# Side-chain substitutions in a minibinder against a DUF2794 protein

The target is a bacterial DUF2794 domain-containing protein.

Target sequence: MSLVRFKKEEINQIMEIYSKKISIGEWKDYSICFQTNCAIFSIHKSYSLGPLFQITKKRLSKSHFMLSSRNCIIVSSKKLKPLLSYLKKPNLKLVR

Starting minibinder: PSIKEKIEEMKKKVEKYLKENKDKPKKELIKAGKKAMKEAEKFAKENGLEVKEKLKKMFEQILKGAKHQTSEELYRHILNIIFLFLELH

Computed backbone of the complex, before any changes:
């Protein structure tokens, strides 16, 4: 069974927001992990802390995408855009 | 060689070049990154690949944020966006 991956367009949409957040210093780094049941895009404010946000794409789910912070689910949706709309909000400089 | 092999060769060239500039001041790393992006664009045009203007714009955004980044963070961001530029066709 192949790993779950983000589609080309999904990566483009995420990176559009990420590059803006990098430009103003809100986010520092990201990582992508592909697994059997999900793919995870993790956003970090610093290397010494766990991810600030995680975007999880699930293989077979009614809520195909999940945005979380510190293991708390913020948005679940069939589509990526509602997650990105949350991340676009100004002053998302959260602790860590 | 196949286009996939050519892309991997180009990625290796970019990585080697940027690594040579990794320990230099951020101004020099930015200059190297711009040169590497120009070479990546030339490669894409020469091989009939679509040039993604959005990815070039994301690259410029990353460079605008250099003051908020360490040199190591800037190096990785430049490398990653150029790799994405080369792979997303």
């Amino acid at each position: 069974m192949s790993l779950v991956r983000f589609k080309k367009e999904e990566i483009n949409q995420i990176m559009e927001i990420y590059s803006k957040k990098i430009s103003i210093g809100e986010w520092k780094d990201y990582s992508i992990c592909f697994q059997t049941n999900c793919a995870i895009f993790s956003i970090h404010k610093s290397y010494s802390l766990g991810p600030l946000f995680q975007i999880t794409k699930k293989r077979l789910s009614k809520s195909h995408f999940m945005l979380s912070s510190r293991n708390c689910i913020i948005v679940s949706s069939k589509k990526l855009k509602p997650l990105l709309s949350y991340l676009k909000k100004p002053n998302l400089k959260l602790v860590r | 060689p196949s286009i996939k092999e050519k892309i991997e060769e180009m990625k290796k060239k970019v990585e080697k070049y940027l690594k040579e500039n990794k320990d230099k001041p951020k101004k020099e790393l930015i200059k190297a990154g711009k040169k590497a992006m120009k070479e990546a664009e030339k490669f894409a045009k020469e091989n009939g690949l679509e040039v993604k203007e959005k990815l070039k714009k994301m690259f410029e955004q990353i460079l605008k944020g250099a003051k908020h980044q360490t040199s190591e963070e800037l190096y990785r961001h430049i490398l990653n966006i150029i790799f994405l530029f080369l792979e997303l066709h």

All structures and binding changes here are computed predictions, not laboratory measurements.

## Lys52Asn + Gln69Leu

Q: In the starting binder, our first reference, loop residue Lys52 has no stable partner, while loop residue Gln69 rests against target Ile22. Can Lys52Asn + Gln69Leu out-bind it?

A: Yes, by a large predicted margin, and this variant becomes the reference. Asn52 hydrogen-bonds to target Asn12, and Leu69 lies against target Lys28. Binder Glu50 also gains a salt bridge to target Lys8, and binder Ile62 settles against target Ser19 and Ile22. Leucine may suit the hydrocarbon stretch of the lysine, but either substitution could be responsible.

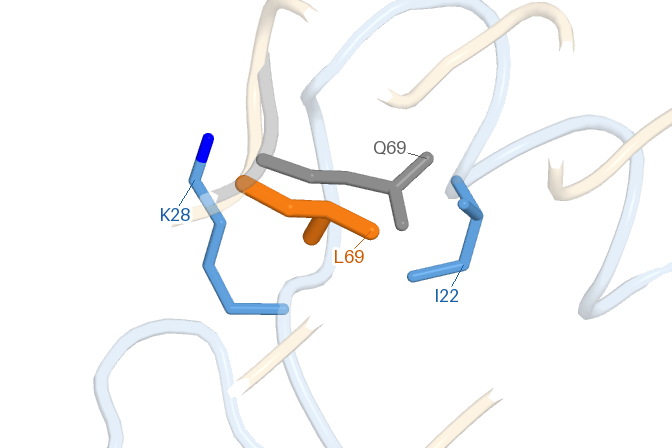
Gln69Leu beside target Ile22 and Lys28, with the old side chain gray, the new one orange and target residues blue. Dashes in these pictures mark polar contacts in a single prediction; a bond that most other predictions lack is treated as absent in the text.

## Leu69Gln + Leu88Ser

Q: In the binder's loops, Leu69 touches target Lys28, and Leu88 touches target Lys8 and Ile11. Up, down or flat: how does Leu69Gln + Leu88Ser affect binding?

A: Sharply down, in the prediction. Gln69 returns to target Ile22, which binder Ile62 no longer touches, and Ser88 finds no lasting partner. Undoing the earlier substitution at 69 may be costly, though this pair alone cannot assign blame.

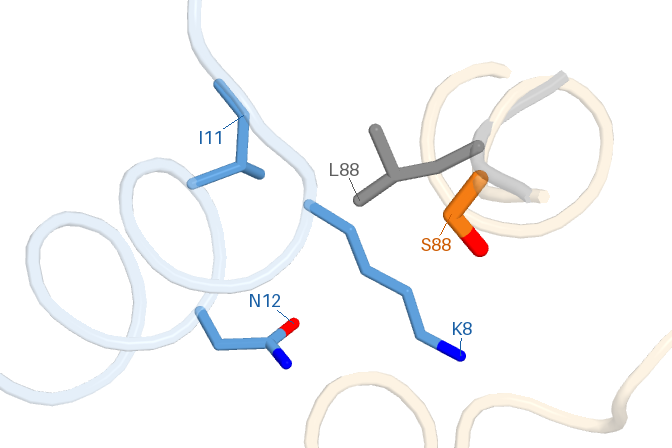
Leu88Ser with target Lys8, Ile11 and Asn12.

## Arg76Leu + Asn80Leu

Q: On binder helix 4, Arg76 forms a salt bridge with target Asp29 and leans on target Tyr47, while Asn80 grazes target Tyr30. Is Arg76Leu + Asn80Leu worth pursuing?

A: No, predicted binding is far worse. The binder cannot be placed reliably, so its new contacts are unknown. Leucine side chains offer neither charge nor hydrogen bonds, which plausibly makes them poor neighbors for target Asp29.

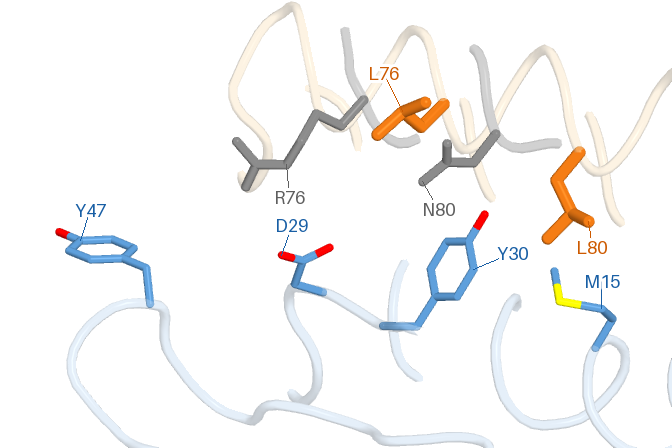
Arg76Leu + Asn80Leu with target Met15, Asp29, Tyr30 and Tyr47.

## Glu50Ile + Ile62Gly

Q: Binder loop residue Glu50 pairs with target Lys8, and Ile62 on helix 3 sits against target Ser19 and Ile22. Would you keep Glu50Ile + Ile62Gly or drop it?

A: Drop it; modelled binding suffers badly. The salt bridge disappears, Gly62 only skims the target, and binder His77 loses its hold on target Tyr18. New contacts from binder Leu55 and Gln61 do not compensate. Glycine probably leaves a hollow and may loosen the helix, although its effect is not isolated.

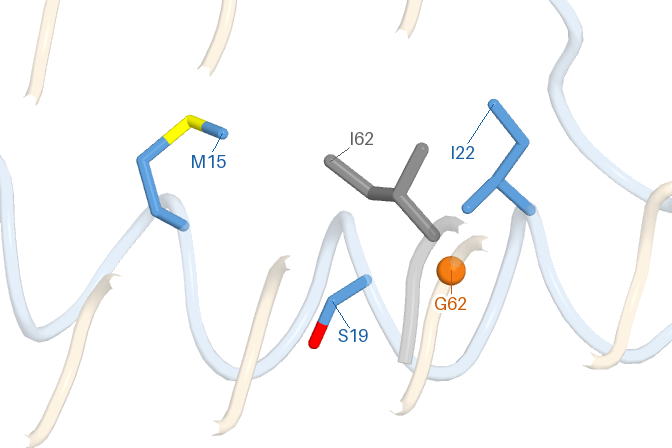
Ile62Gly with target Met15, Ser19 and Ile22.

## His77Asn

Q: His77, on binder helix 4, hydrogen-bonds to target Tyr18 and nestles against both that ring and target Ile22. Imagine a binder differing from the reference only by His77Asn. How would its affinity compare?

A: Its predicted affinity is higher, making it the new reference. Asn77 keeps the bond to target Tyr18 and makes one to the backbone of target Lys28, as histidine did in the starting design. Binder Glu73 now touches that lysine too. The compact amide may fit between the two partners more comfortably than a ring.

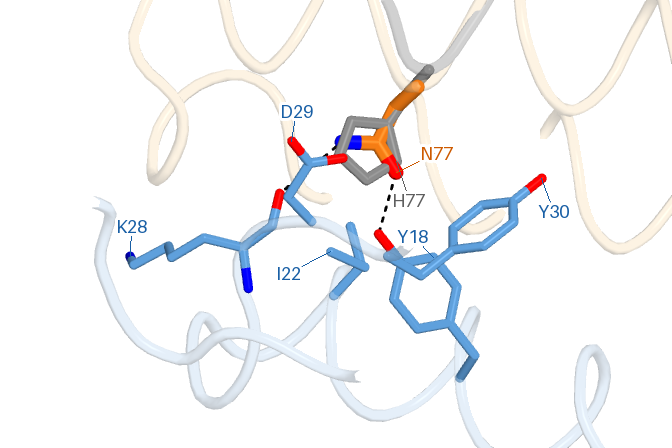
His77Asn with target Tyr18, Ile22, Lys28, Asp29 and Tyr30.

## Met58Ser + Asn80Lys

Q: Met58 on binder helix 3 spreads across target Asn12, Met15, Glu16 and Ser19, while Asn80 on helix 4 meets target Tyr30. How does Met58Ser + Asn80Lys fare?

A: It fares better in the prediction, and both substitutions carry forward. Ser58 touches target Met15 and hydrogen-bonds to its backbone, and binder Ile81 reaches the same methionine. Lys80 stays against target Tyr30, bonds to its backbone and forms a salt bridge with target Asp29. Extra positive charge beside that aspartate is an attractive explanation, but the smaller residue at 58 could also help.

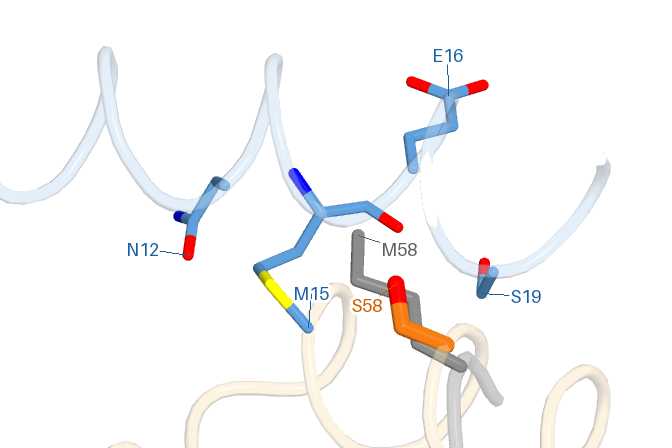
Met58Ser with target Asn12, Met15, Glu16 and Ser19.

## Ser58Pro + Gln61Glu

Q: On binder helix 3, Ser58 bonds to the backbone of target Met15, and Gln61 touches target Ser19. Can Ser58Pro + Gln61Glu out-bind the reference?

A: No, the prediction is a tie, so the reference stays. Pro58 and Glu61 touch the same partners, but the hydrogen bond goes, as does binder Leu84's contact with target Ile32. The serine hydroxyl therefore looks dispensable.

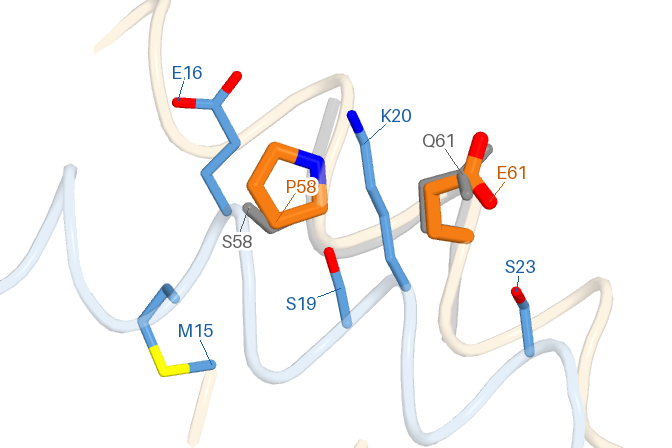
Ser58Pro + Gln61Glu with target Met15, Glu16, Ser19, Lys20 and Ser23.

## Leu88Arg

Q: Leu88, in the binder's tail, lies against target Lys8 and Ile11. Does Leu88Arg send binding up, send it down or leave it flat?

A: Predicted binding is flat, although Arg88 makes no persistent contact. The leucine's packing seems to matter little, which points toward position 69 as the likelier source of the loss with Leu69Gln + Leu88Ser.

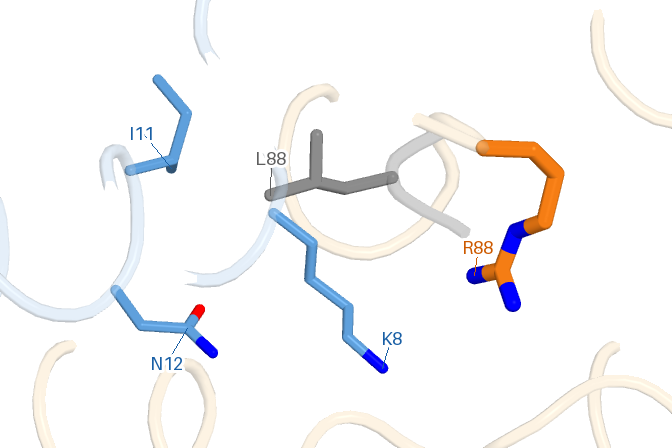
Leu88Arg with target Lys8, Ile11 and Asn12.

## Lys64Ser

Q: Lys64, on binder helix 3, just brushes target Ser23. Is Lys64Ser worth pursuing?

A: Not for binding, which is computed to be about the same. Ser64 is equally peripheral, probably explaining the tolerance. Binder Gln61 picks up target Lys20, and binder Ile62 reaches target Tyr18, without evident benefit.

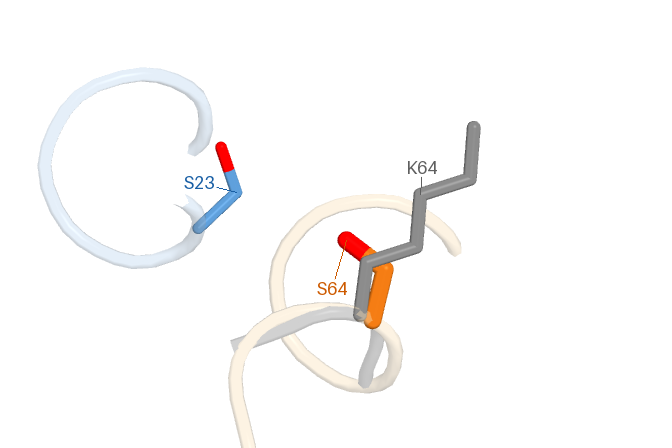
Lys64Ser with target Ser23.

## Lys64Ser + His89Trp

Q: Binder Lys64 grazes target Ser23, and the terminal His89 hardly reaches target Lys8. Would you keep Lys64Ser + His89Trp or drop it?

A: Either way; predicted binding hardly shifts, and the reference stands. Ser64 remains marginal, while Trp89 covers target Phe6, Lys8, Ile11 and Phe34. Binder Leu88 loses its contacts there, so the large ring may simply trade one hydrophobic contact patch for another.

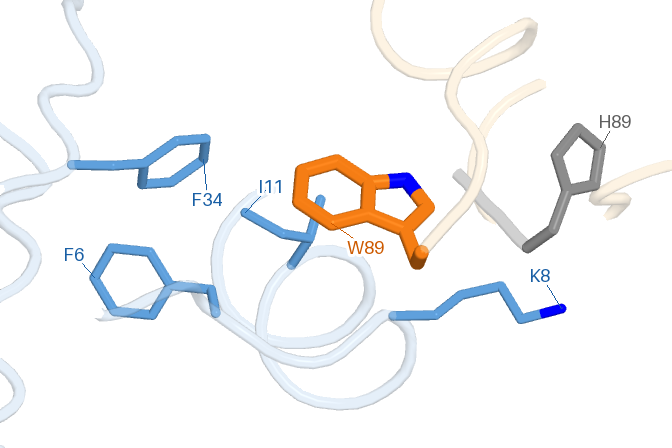
His89Trp with target Phe6, Lys8, Ile11 and Phe34.

## Lys54Ser + Gln61Lys

Q: On binder helix 3, Lys54 forms a salt bridge with target Glu9 and touches target Asn12, while Gln61 meets target Ser19. Imagine changing only Lys54Ser + Gln61Lys. How would affinity compare?

A: Expected affinity is comparable. Ser54 still touches target Asn12, Lys61 still meets target Ser19, and binder Ile62 adds target Tyr18. The lost salt bridge may be worth little, as is common where water competes for charged groups.

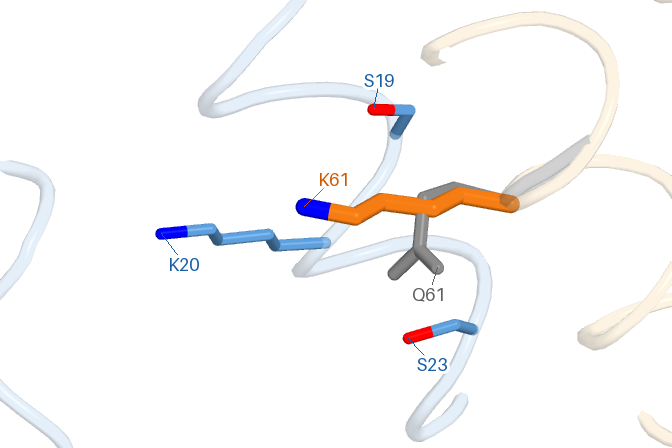
Gln61Lys with target Ser19, Lys20 and Ser23.

## Lys54Tyr + Glu73Tyr

Q: Binder Lys54 engages target Glu9 and Asn12, and Glu73 on helix 4 rests against target Lys28. Briefly, how does Lys54Tyr + Glu73Tyr fare against the reference?

A: About equally, as modelled. Tyr54 retains target Asn12 without the salt bridge, and Tyr73 shifts to target Asp29 and Tyr47. Both sites appear to accept an aromatic ring, although opposing effects could be cancelling.

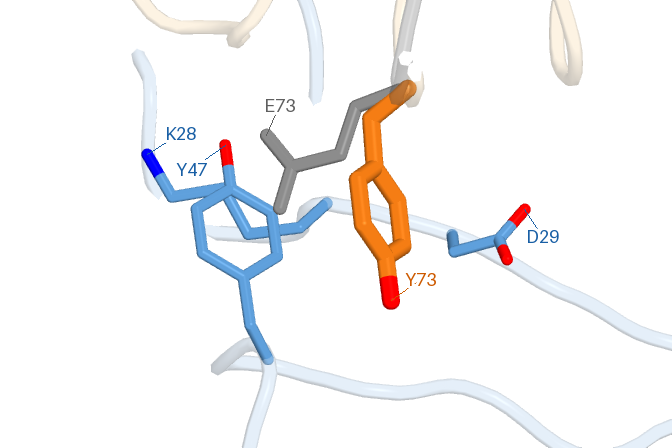
Glu73Tyr with target Lys28, Asp29 and Tyr47.

## Glu73Asp

Q: Binder Glu73 touches target Lys28, and aspartate offers the same charge on a shorter arm. Can Glu73Asp out-bind the reference?

A: No, it is predicted to tie. Asp73 sits near the likewise negative target Asp29, which would ordinarily suggest repulsion. The contacts do not explain why no penalty appears.

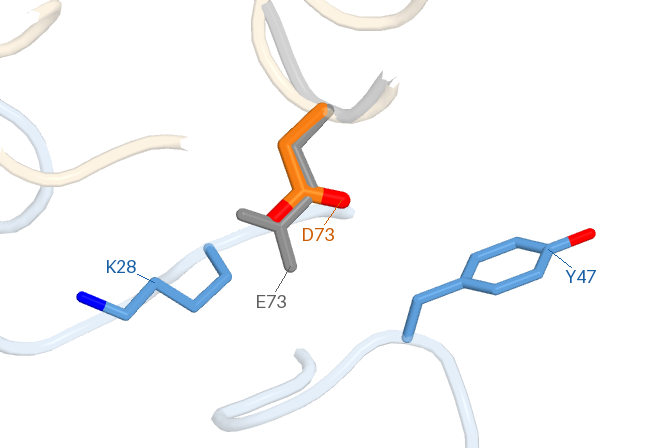
Glu73Asp with target Lys28 and Tyr47.

## His68Val + Leu69Trp

Q: His68, ending binder helix 3, lies against target Ile24 and Gly25 and makes a backbone hydrogen bond to target Lys28. Its neighbor Leu69 touches target Ile22 and Lys28. Up, down or flat: what does His68Val + Leu69Trp do to binding?

A: Predicted binding goes far down. Val68 makes only glancing contact, while Trp69 sits on target Ile22 and bonds to its backbone. Binder Gln61 and Glu73 gain polar interactions, but binder Ser58 and Ile81 stop packing against target Met15, and binder Ile62 leaves target Ile22. The bulky tryptophan may shift the helices, valine may be too short to replace histidine, or both.

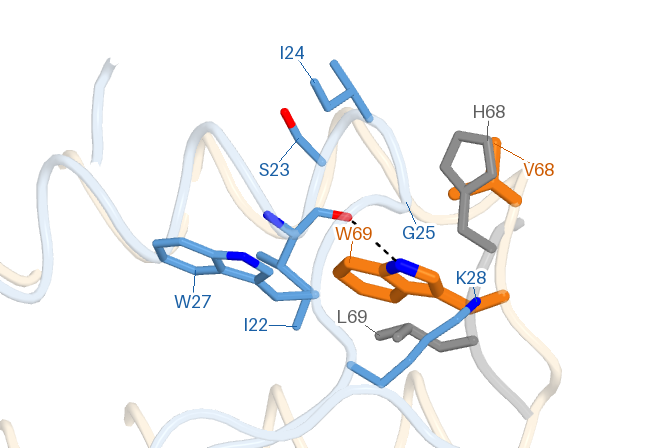
His68Val + Leu69Trp with target Ile22, Ser23, Ile24, Gly25, Trp27 and Lys28.

## Lys54Ser + Ser58Asn

Q: On binder helix 3, Lys54 contacts target Glu9 and Asn12, and Ser58 bonds to the backbone of target Met15. Is Lys54Ser + Ser58Asn worth pursuing?

A: Not for binding; the prediction is essentially unchanged. Ser54 keeps only target Asn12, while Asn58 touches target Met15 and Ser19 and hydrogen-bonds to the latter. Again, neither the salt bridge nor the serine's particular bond seems essential.

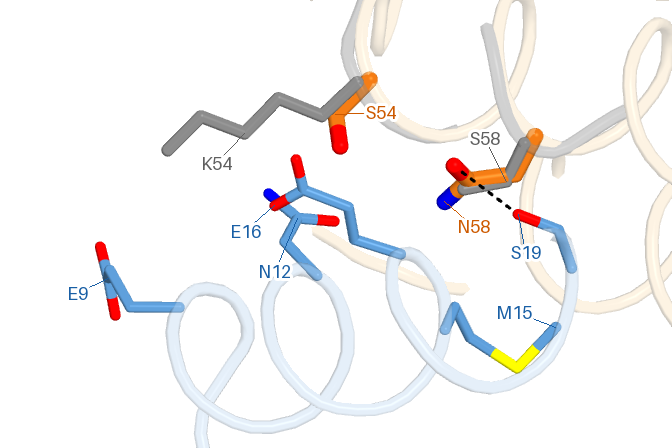
Lys54Ser + Ser58Asn with target Glu9, Asn12, Met15, Glu16 and Ser19.

## Glu50Pro + Ser58Pro

Q: Binder Glu50 reaches from its loop to pair with target Lys8, and binder Ser58 holds target Met15. Would you keep Glu50Pro + Ser58Pro or drop it?

A: Either way; computed binding stays level. Pro50 has no regular partner, Pro58 touches target Met15 without a hydrogen bond, and binder Leu84 loses target Ile32. Since this salt bridge also appears expendable, glycine is the stronger suspect in Glu50Ile + Ile62Gly.

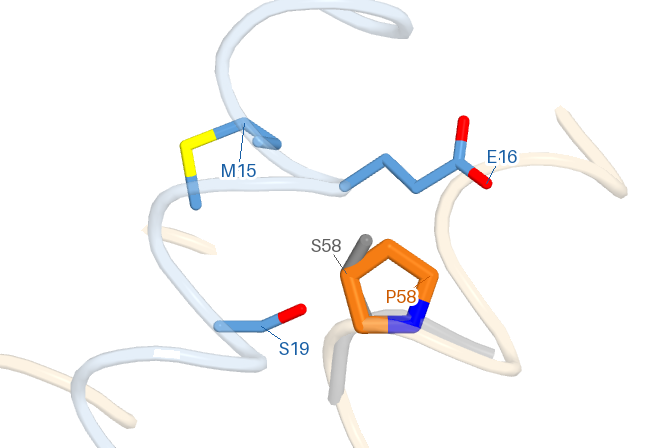
Ser58Pro with target Met15, Glu16 and Ser19.

## Lys52Asn + Met58Ser + Gln69Leu + His77Asn + Asn80Lys

The best design in the series carries these five substitutions. It is predicted to bind far better than the start, with a confidently modelled interface.

Its sequence: PSIKEKIEEMKKKVEKYLKENKDKPKKELIKAGKKAMKEAEKFAKENGLEVNEKLKKSFEQILKGAKHLTSEELYRNILKIIFLFLELH

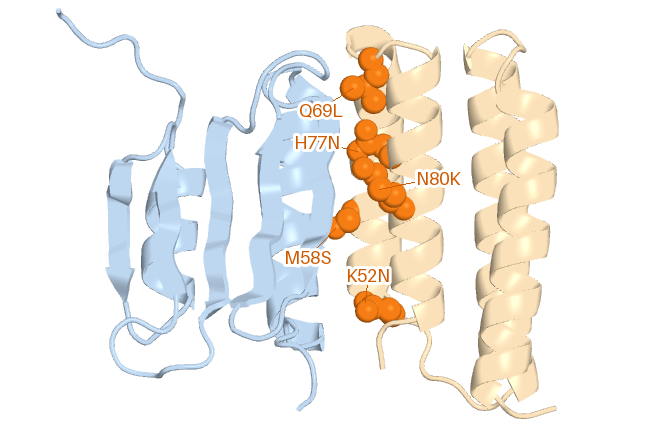
The whole complex, with the target pale blue, the binder pale orange and side chains that differ from the start as orange spheres.

## What this target wants from a binder

The predictions favor polar side chains on binder helix 4, facing target Tyr18 and the strand from Lys28 to Tyr30. Asparagine at 77 has the cleanest support, since it improves predicted binding on its own. Long, positive Arg76 and Lys80 both pair with target Asp29, though the evidence for each comes from double substitutions.

They also favor moderately sized hydrophobic residues, binder Ile62 and Leu69, around target Ile22, with binder His68 alongside and the amide of binder Asn52 bonding to target Asn12. Binder Leu55, Ile81 and Leu84 cover target Met15, but no variant tests them directly.

Binder positions 50, 54, 58, 61, 64, 73, 88 and 89 each accept at least one alternative with little predicted change, even when a salt bridge disappears or an aromatic contact forms. The combinations to avoid, according to the predictions, disturb the central contacts: leucines at 76 and 80, glycine at 62 with isoleucine at 50, glutamine at 69 with serine at 88, and valine at 68 with tryptophan at 69.